User: The target is the bacterial peptide methionine sulfoxide reductase MsrB: MADDKTLTDAEWRERLSPEQYHVLREAGTERAFTGKYDKHYDAGEYYCAGCGAKLFASDAKYNSGCGWPAFTKPAEGEAVTEHRDTSFGMVRTEVVCSNCDGHLGHVFPDGPPDAGGMRYCINSASLSFEPDDTSGDDAD

The starting antibody Fv, numbered sequentially along each chain, is: VH: QVQLVQSGAEVKKPGASVKVSCKASGYTFTDHLMNWVRQAPGQGLEWMGEILIKMMEIYYDEKFQGRVTMTRDTSISTAYMELSRLRSDDTAVYYCARRDSEQFWMMEYWGQGTTVTVSS VL: DIQMTQSPSFLSASVGDRVTITCRASQSVRDLLAWYQQKPEKAPKRLIYKASNLASGVPSRFSGSGSGTEFTLTISSLQPEDFATYYCQQHLLYPLTFGQGTKLEIK

Predicted complex (target, then binder):
Amino acid sequence: MADDKTLTDAEWRERLSPEQYHVLREAGTERAFTGKYDKHYDAGEYYCAGCGAKLFASDAKYNSGCGWPAFTKPAEGEAVTEHRDTSFGMVRTEVVCSNCDGHLGHVFPDGPPDAGGMRYCINSASLSFEPDDTSGDDAD
Amino acid sequence: QVQLVQSGAEVKKPGASVKVSCKASGYTFTDHLMNWVRQAPGQGLEWMGEILIKMMEIYYDEKFQGRVTMTRDTSISTAYMELSRLRSDDTAVYYCARRDSEQFWMMEYWGQGTTVTVSS
Amino acid sequence: DIQMTQSPSFLSASVGDRVTITCRASQSVRDLLAWYQQKPEKAPKRLIYKASNLASGVPSRFSGSGSGTEFTLTISSLQPEDFATYYCQQHLLYPLTFGQGTKLEIK
């Protein structure tokens, strides 16, 4: 994790699939409603597909209808970094992984008011999911 | 019963702009995506862009970025595509198309097309 | 951008023939590929979604196959109404690129 900001483009291309590279390193966007985590609500945690940093948790994921995985907050406050983005004639706030600078998606101030009012709209190709232990009843 | 009705044919001079409308009926307009596709005479289909109606999020093919604007008016269920700084090679039929409501991978309903002719 | 290349660009066949059209993607699009039929001066019409699924109302003589980078559209027994231009389109990543088209003519 500490060395991920020093990887070359060639090293990223070796580590990532073409789809992941396009999103994480070229700031590409998967088509709305097509990502594997768009309608995915299993309990667990979401990690950066590039560097493995923890980014989001399932308890913050909700159905916003935006066409991408939507979260009310990152797993930890410094997990993501925000930048201004003026692409496509829009003014939006880009969200990147703080550890590797990989593009994740955007954040909007139209999220649920009772959960802080923010909607983190994140490309599935930027994420990898690790399920919680579903036999958590064993931890009783 | 889903219908997409587009505005009529347009003749424009180079350097002008055109705004094509697409009026939707038979479904909840804000629940869907609208695509714009064009076809020059004797040529194939060319995807221009997609607008997420509810969120007002827009994605254009980069070749049109800076010249194309996609908007909508939800009060009259109408999507718009405006193309500026027209050139003769922008002469085409322009289609609006709505995605399948259950299968987001396909444009299911198409407008009748709007012919735009750019000539000096 | 993902480039979509169809083959052949032109195809001439007789009623009753089995016809195959191919579509190749410049990188994997998984199974997120659609096929459309377009007749002269008409809007395109849906045929196949998600590579192999027949759209509602499409005759069973049409079928699709493939995944990743190689896809085919097959018409098992060509009918007179099947002369048209056929397009593939990927819908994995923006921009949602079309193939250049395959014009099918009936002898």

Expert: Every structure and binding outcome here comes from computation rather than experiment.

User: What happens with light-chain A to D at position 55 and Y to E at position 94?

Expert: The pair is predicted to be damaging. Light-chain A55 has no steady contact, but light-chain Y94 lies against target T29, E30 and R31 and hydrogen-bonds to the backbones of target T29 and A32. The variant cannot be placed reliably, so blaming those contacts is an inference.

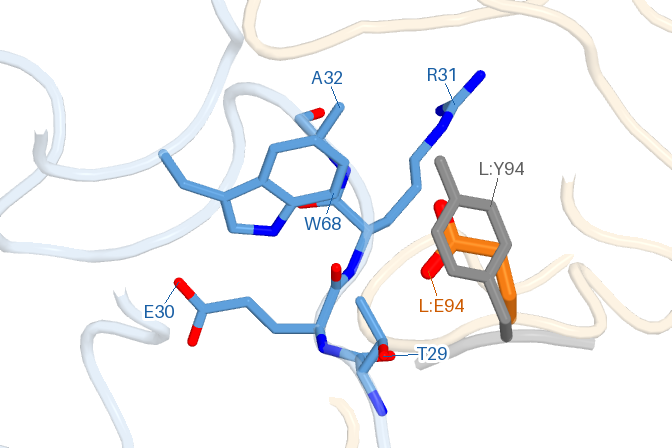
Light-chain Y (gray) to E (orange) at position 94 is overlaid on the parent pose, with target T29, R31 and A32 in blue. These views use one predicted model apiece and draw its polar contacts as dashes; the text follows the consensus of the predictions, so the two can differ.

User: How about heavy-chain E to W at position 50 and Y to G at position 59?

Expert: That is a large predicted loss. Heavy-chain E50 forms a salt bridge with target R31, while heavy-chain Y59 touches target T29, W68 and F88 and hydrogen-bonds to target R92. No dependable pose emerges, and losing either the charge or the ring could be responsible.

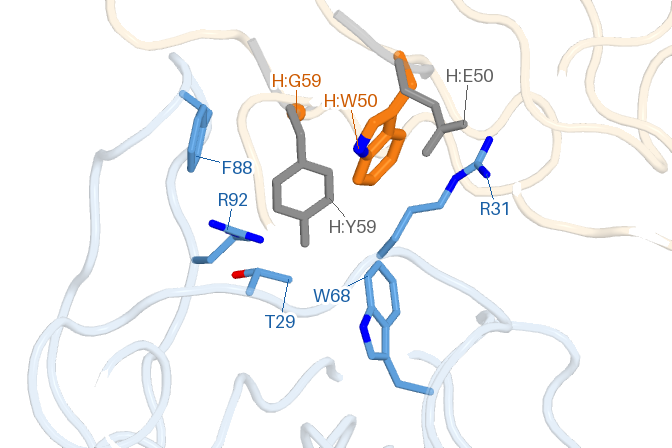
Heavy-chain W50 and G59 replace E50 and Y59, overlaid on the parent pose near target R31, W68 and R92.

User: And light-chain Y to E at position 94 alone?

Expert: It is predicted to be severely damaging. The pose is uncertain, but glutamate probably cannot replace the ring's packing along target T29 to R31. The contacts do not explain why the first step is milder.

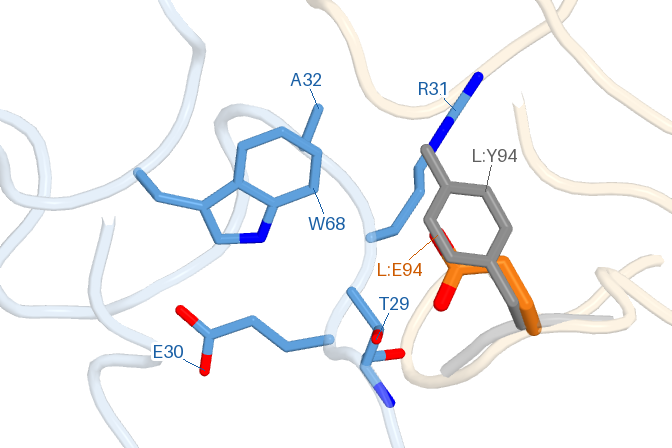
Light-chain Y to E at position 94 is overlaid on the parent pose beside target T29 to A32.

User: What does light-chain Q to I at position 27 do?

Expert: It brings a large predicted gain and becomes the parent sequence. In CDR-L1, glutamine only grazes target P18 and E19, whereas isoleucine rests against P18, plausibly a better match for proline's nonpolar ring. The gain comes despite heavy-chain E57 leaving target F108 and heavy-chain F104 losing its backbone hydrogen bond to target R31.

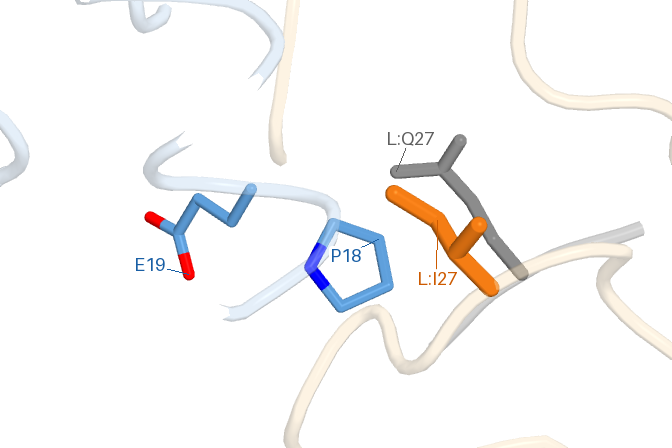
Light-chain Q to I at position 27 appears beside target P18 and E19.

User: Next, heavy-chain Y to F at position 59 with light-chain H to N at position 91?

Expert: This step is a predicted loss. Phenylalanine keeps target T29 and W68 but loses F88 and, lacking a hydroxyl, the hydrogen bond to target R92. Asparagine preserves histidine's hydrogen bond to target R31. The missing hydroxyl is a plausible cause, though it is not isolated.

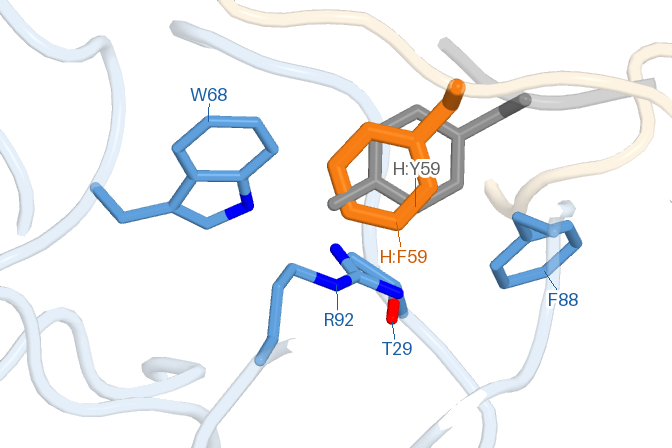
Heavy-chain Y to F at position 59 is shown with target T29, W68, F88 and R92.

User: What about heavy-chain W to Q at position 105 with light-chain H to E at position 91?

Expert: Together they are predicted to be advantageous, and both carry forward. Heavy-chain Q105 gives up tryptophan's contacts with target R31 and T34, and light-chain E91 only brushes those residues, without histidine's hydrogen bond. Heavy-chain S101 gains contact with target F33. An acid near target R31 may help, but the contacts do not clearly explain the gain.

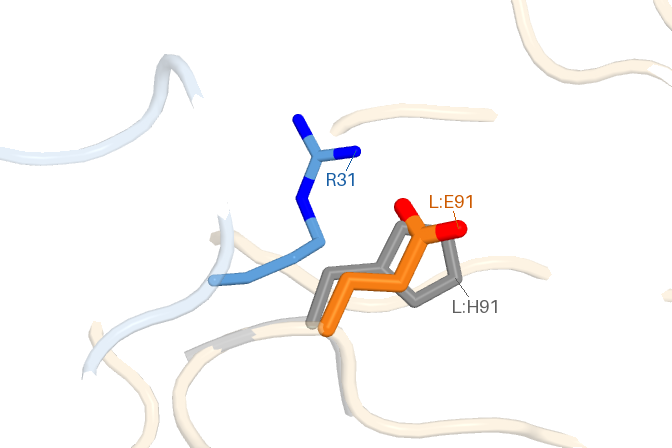
Light-chain H to E at position 91 appears beside target R31.

User: How does heavy-chain M to F at position 55 fare with light-chain Y to E at position 94?

Expert: The predicted loss is large. Phenylalanine retains methionine's contacts with target C66 and R119 and adds D110. Light-chain E94 keeps only the backbone hydrogen bond to target T29, so the lost tyrosine contacts are the likely cause.

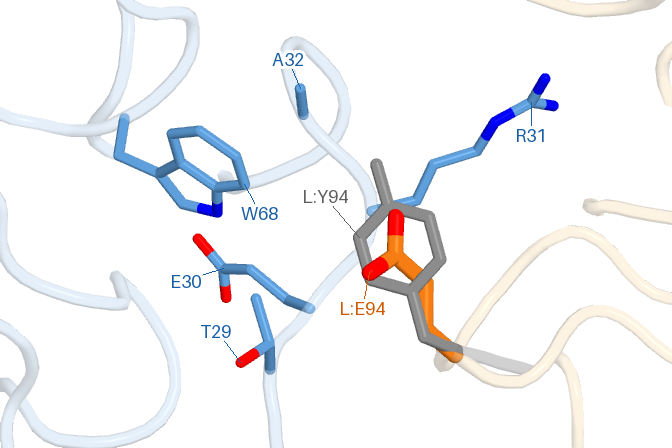
Light-chain Y to E at position 94 is shown against target T29 to A32.

User: Suppose heavy-chain M to D at position 56 accompanies light-chain Y to E at position 94?

Expert: That is predicted to be strongly damaging. Heavy-chain position 56 has no stable contact either way, and light-chain E94 again lacks the ring's packing. Heavy-chain E57 also approaches target D110, possibly adding repulsion.

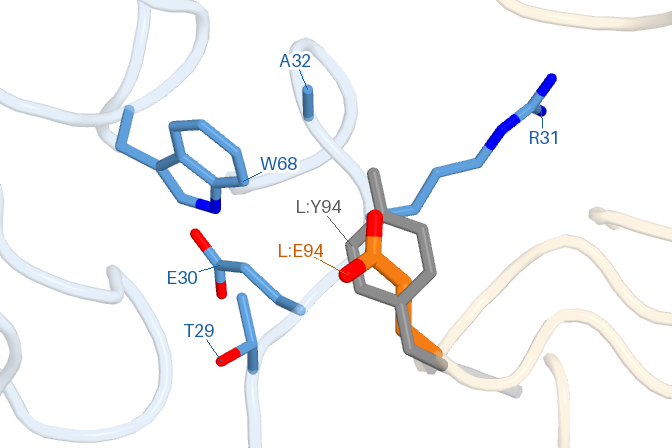
Target T29 to A32 and W68 appear with light-chain Y to E at position 94.

User: What follows from heavy-chain R to D at position 99 and F to G at position 104?

Expert: A predicted gain follows, and both mutations join the parent sequence. In CDR-H3, heavy-chain R99 puts a positive charge beside target R31, whereas aspartate forms a salt bridge with it. Heavy-chain position 104 has no steady contact before or after. Turning repulsion into attraction is the likely reason, although neither mutation is tested alone.

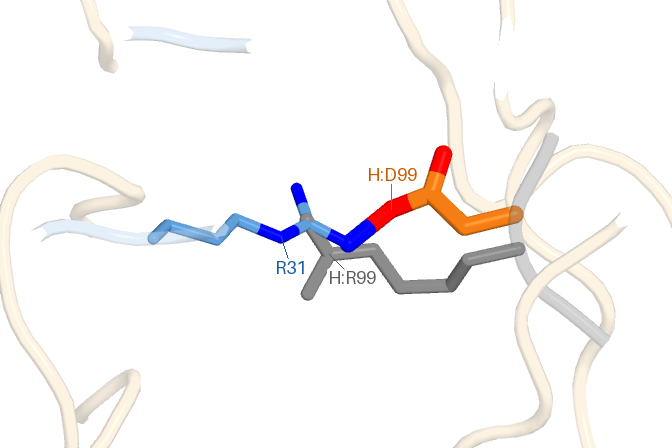
Heavy-chain R to D at position 99 is shown with target R31.

User: And light-chain R to Y at position 30 with L to Y at position 96?

Expert: These are predicted to be highly damaging. Light-chain R30 pairs with target E19, and light-chain L96 sits against target R31. Tyrosine cannot keep that salt bridge and may crowd R31, but there is no trustworthy pose to confirm crowding.

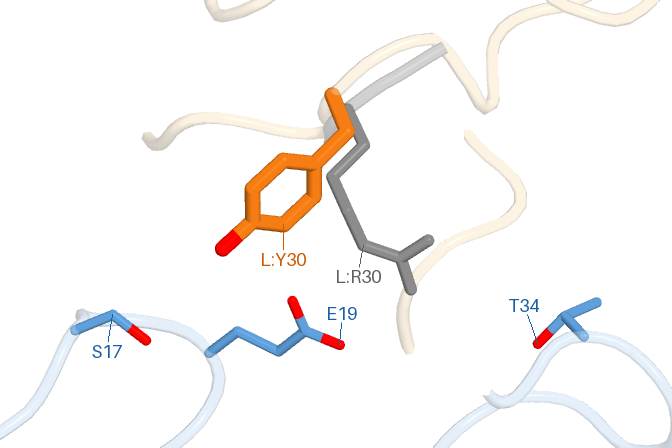
Light-chain R to Y at position 30 is overlaid on the parent pose near target S17, E19 and T34.

User: What of light-chain I to Q at position 27 with Y to E at position 94?

Expert: The result is a large predicted loss. It removes the isoleucine on target P18 and the ring along target T29 to R31, each favored in a single-mutation comparison. The variant's placement is unresolved.

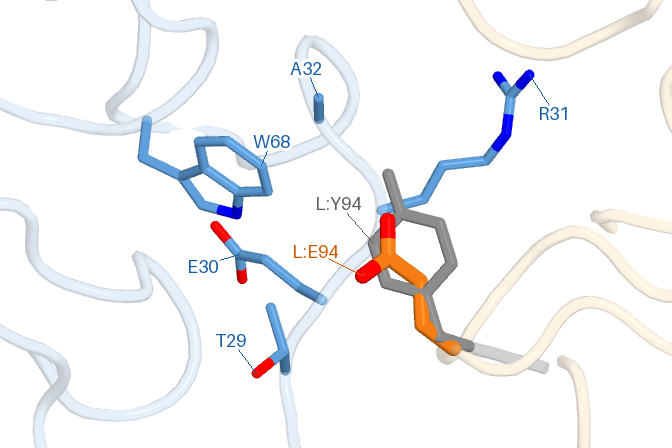
Light-chain Y to E at position 94 is drawn with target T29 to A32.

User: How about heavy-chain M to G at position 106 with light-chain Y to E at position 94?

Expert: This step is predicted to be very damaging. Neither residue at heavy-chain position 106 steadily touches the target, while light-chain E94 holds only its backbone bond to target T29. A new hydrogen bond from heavy-chain N35 to target R31 apparently cannot compensate.

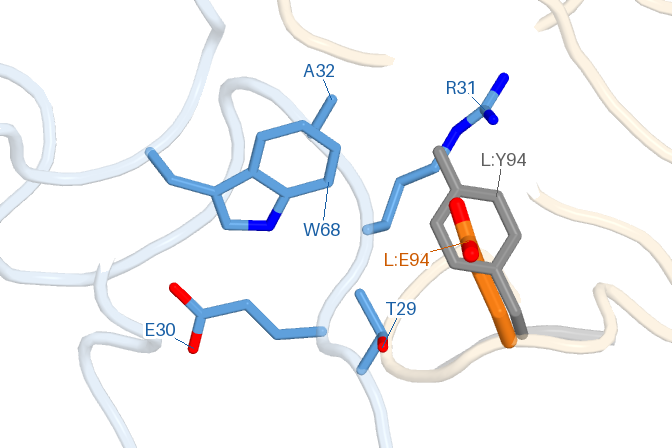
Light-chain Y to E at position 94 appears near target T29, R31 and W68.

User: What do light-chain L to I at position 32 and L to K at position 92 do?

Expert: They produce a large predicted loss. Isoleucine meets target T34 more fully, and lysine keeps leucine's contacts while adding a salt bridge to target E19 and a backbone hydrogen bond to T34. These local contacts do not explain the outcome, though heavy-chain E57 does lose its contact with target M90 and its salt bridge with target R92.

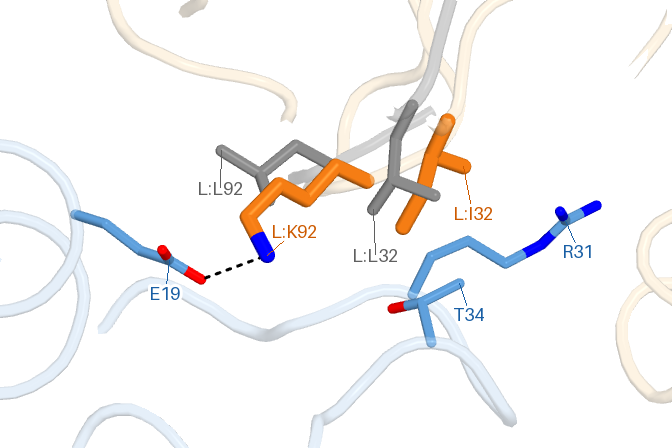
Light-chain I32 and K92 replace leucines near target E19, R31 and T34.

User: And Y to L at both heavy-chain position 59 and light-chain position 94?

Expert: The pair is predicted to be severely damaging. Heavy-chain L59 retains only target W68. Light-chain L94 keeps target T29 and R31 but loses E30 and the hydrogen bond to A32. Hydrophobicity alone seems insufficient at one or both positions.

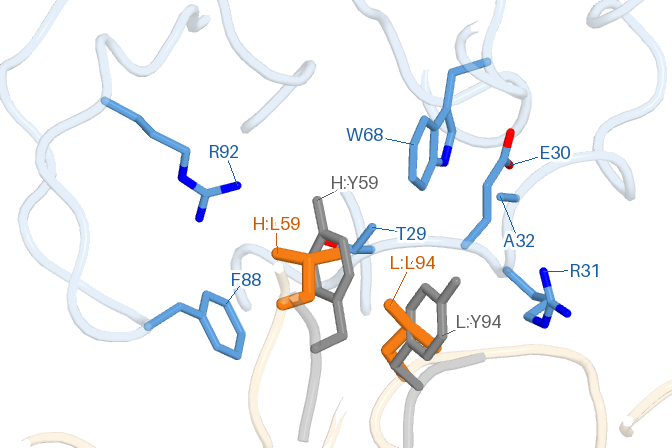
Y to L at heavy-chain position 59 and light-chain position 94 is shown with target T29, R31, W68 and R92.

User: What about heavy-chain M to F at position 55 and Q to S at position 103?

Expert: They are predicted to be tolerated, with essentially no change, so the parent sequence stays. Phenylalanine keeps target C66 and R119 and adds G65, while heavy-chain position 103 has no lasting contact either way.

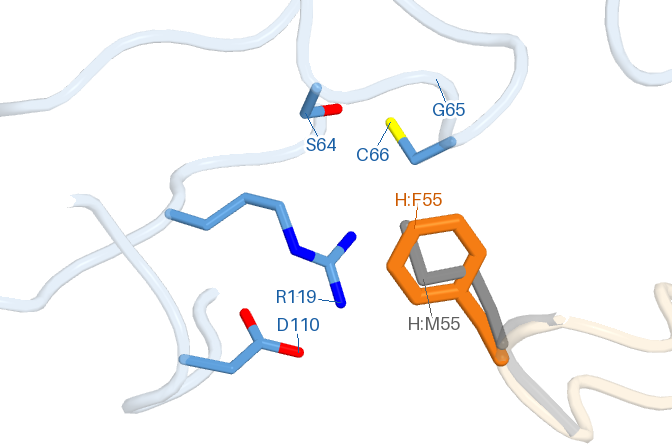
Heavy-chain M to F at position 55 appears with target G65, C66 and R119.

User: Which design ranks best, and what does this target want?

Expert: The best carries light-chain I27 and E91 with heavy-chain D99, G104 and Q105, a large predicted gain over the start with a confidently modelled interface: VH: QVQLVQSGAEVKKPGASVKVSCKASGYTFTDHLMNWVRQAPGQGLEWMGEILIKMMEIYYDEKFQGRVTMTRDTSISTAYMELSRLRSDDTAVYYCARDDSEQGQMMEYWGQGTTVTVSS VL: DIQMTQSPSFLSASVGDRVTITCRASISVRDLLAWYQQKPEKAPKRLIYKASNLASGVPSRFSGSGSGTEFTLTISSLQPEDFATYYCQQELLYPLTFGQGTKLEIK

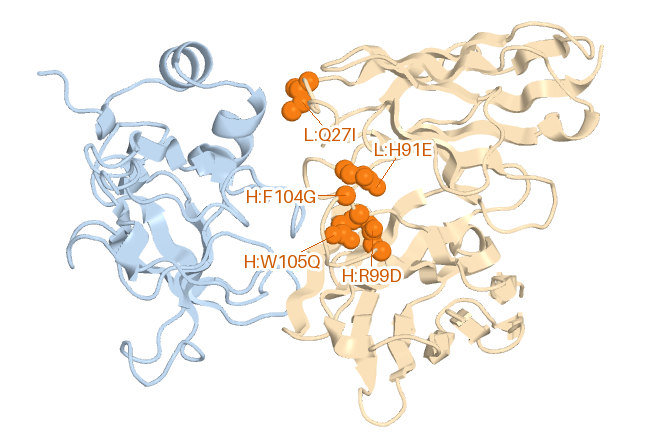
The whole complex shows the target in pale blue, the antibody in pale orange and the mutated side chains as orange spheres.

The predictions favor acids around target R31, which forms salt bridges with heavy-chain E50 and D99 and light-chain E91 in this design. They favor tyrosine, with its ring and hydroxyl, at light-chain position 94 and probably heavy-chain position 59, and nonpolar isoleucine at light-chain position 27 against target P18. Heavy-chain position 55 appears to accept methionine or phenylalanine.

The clearest thing to avoid is glutamate at light-chain position 94. On the weaker evidence of paired mutations, the predictions also favor avoiding a positive charge at heavy-chain position 99, keeping light-chain R30 opposite target E19, and retaining the leucines at light-chain positions 32, 92 and 96.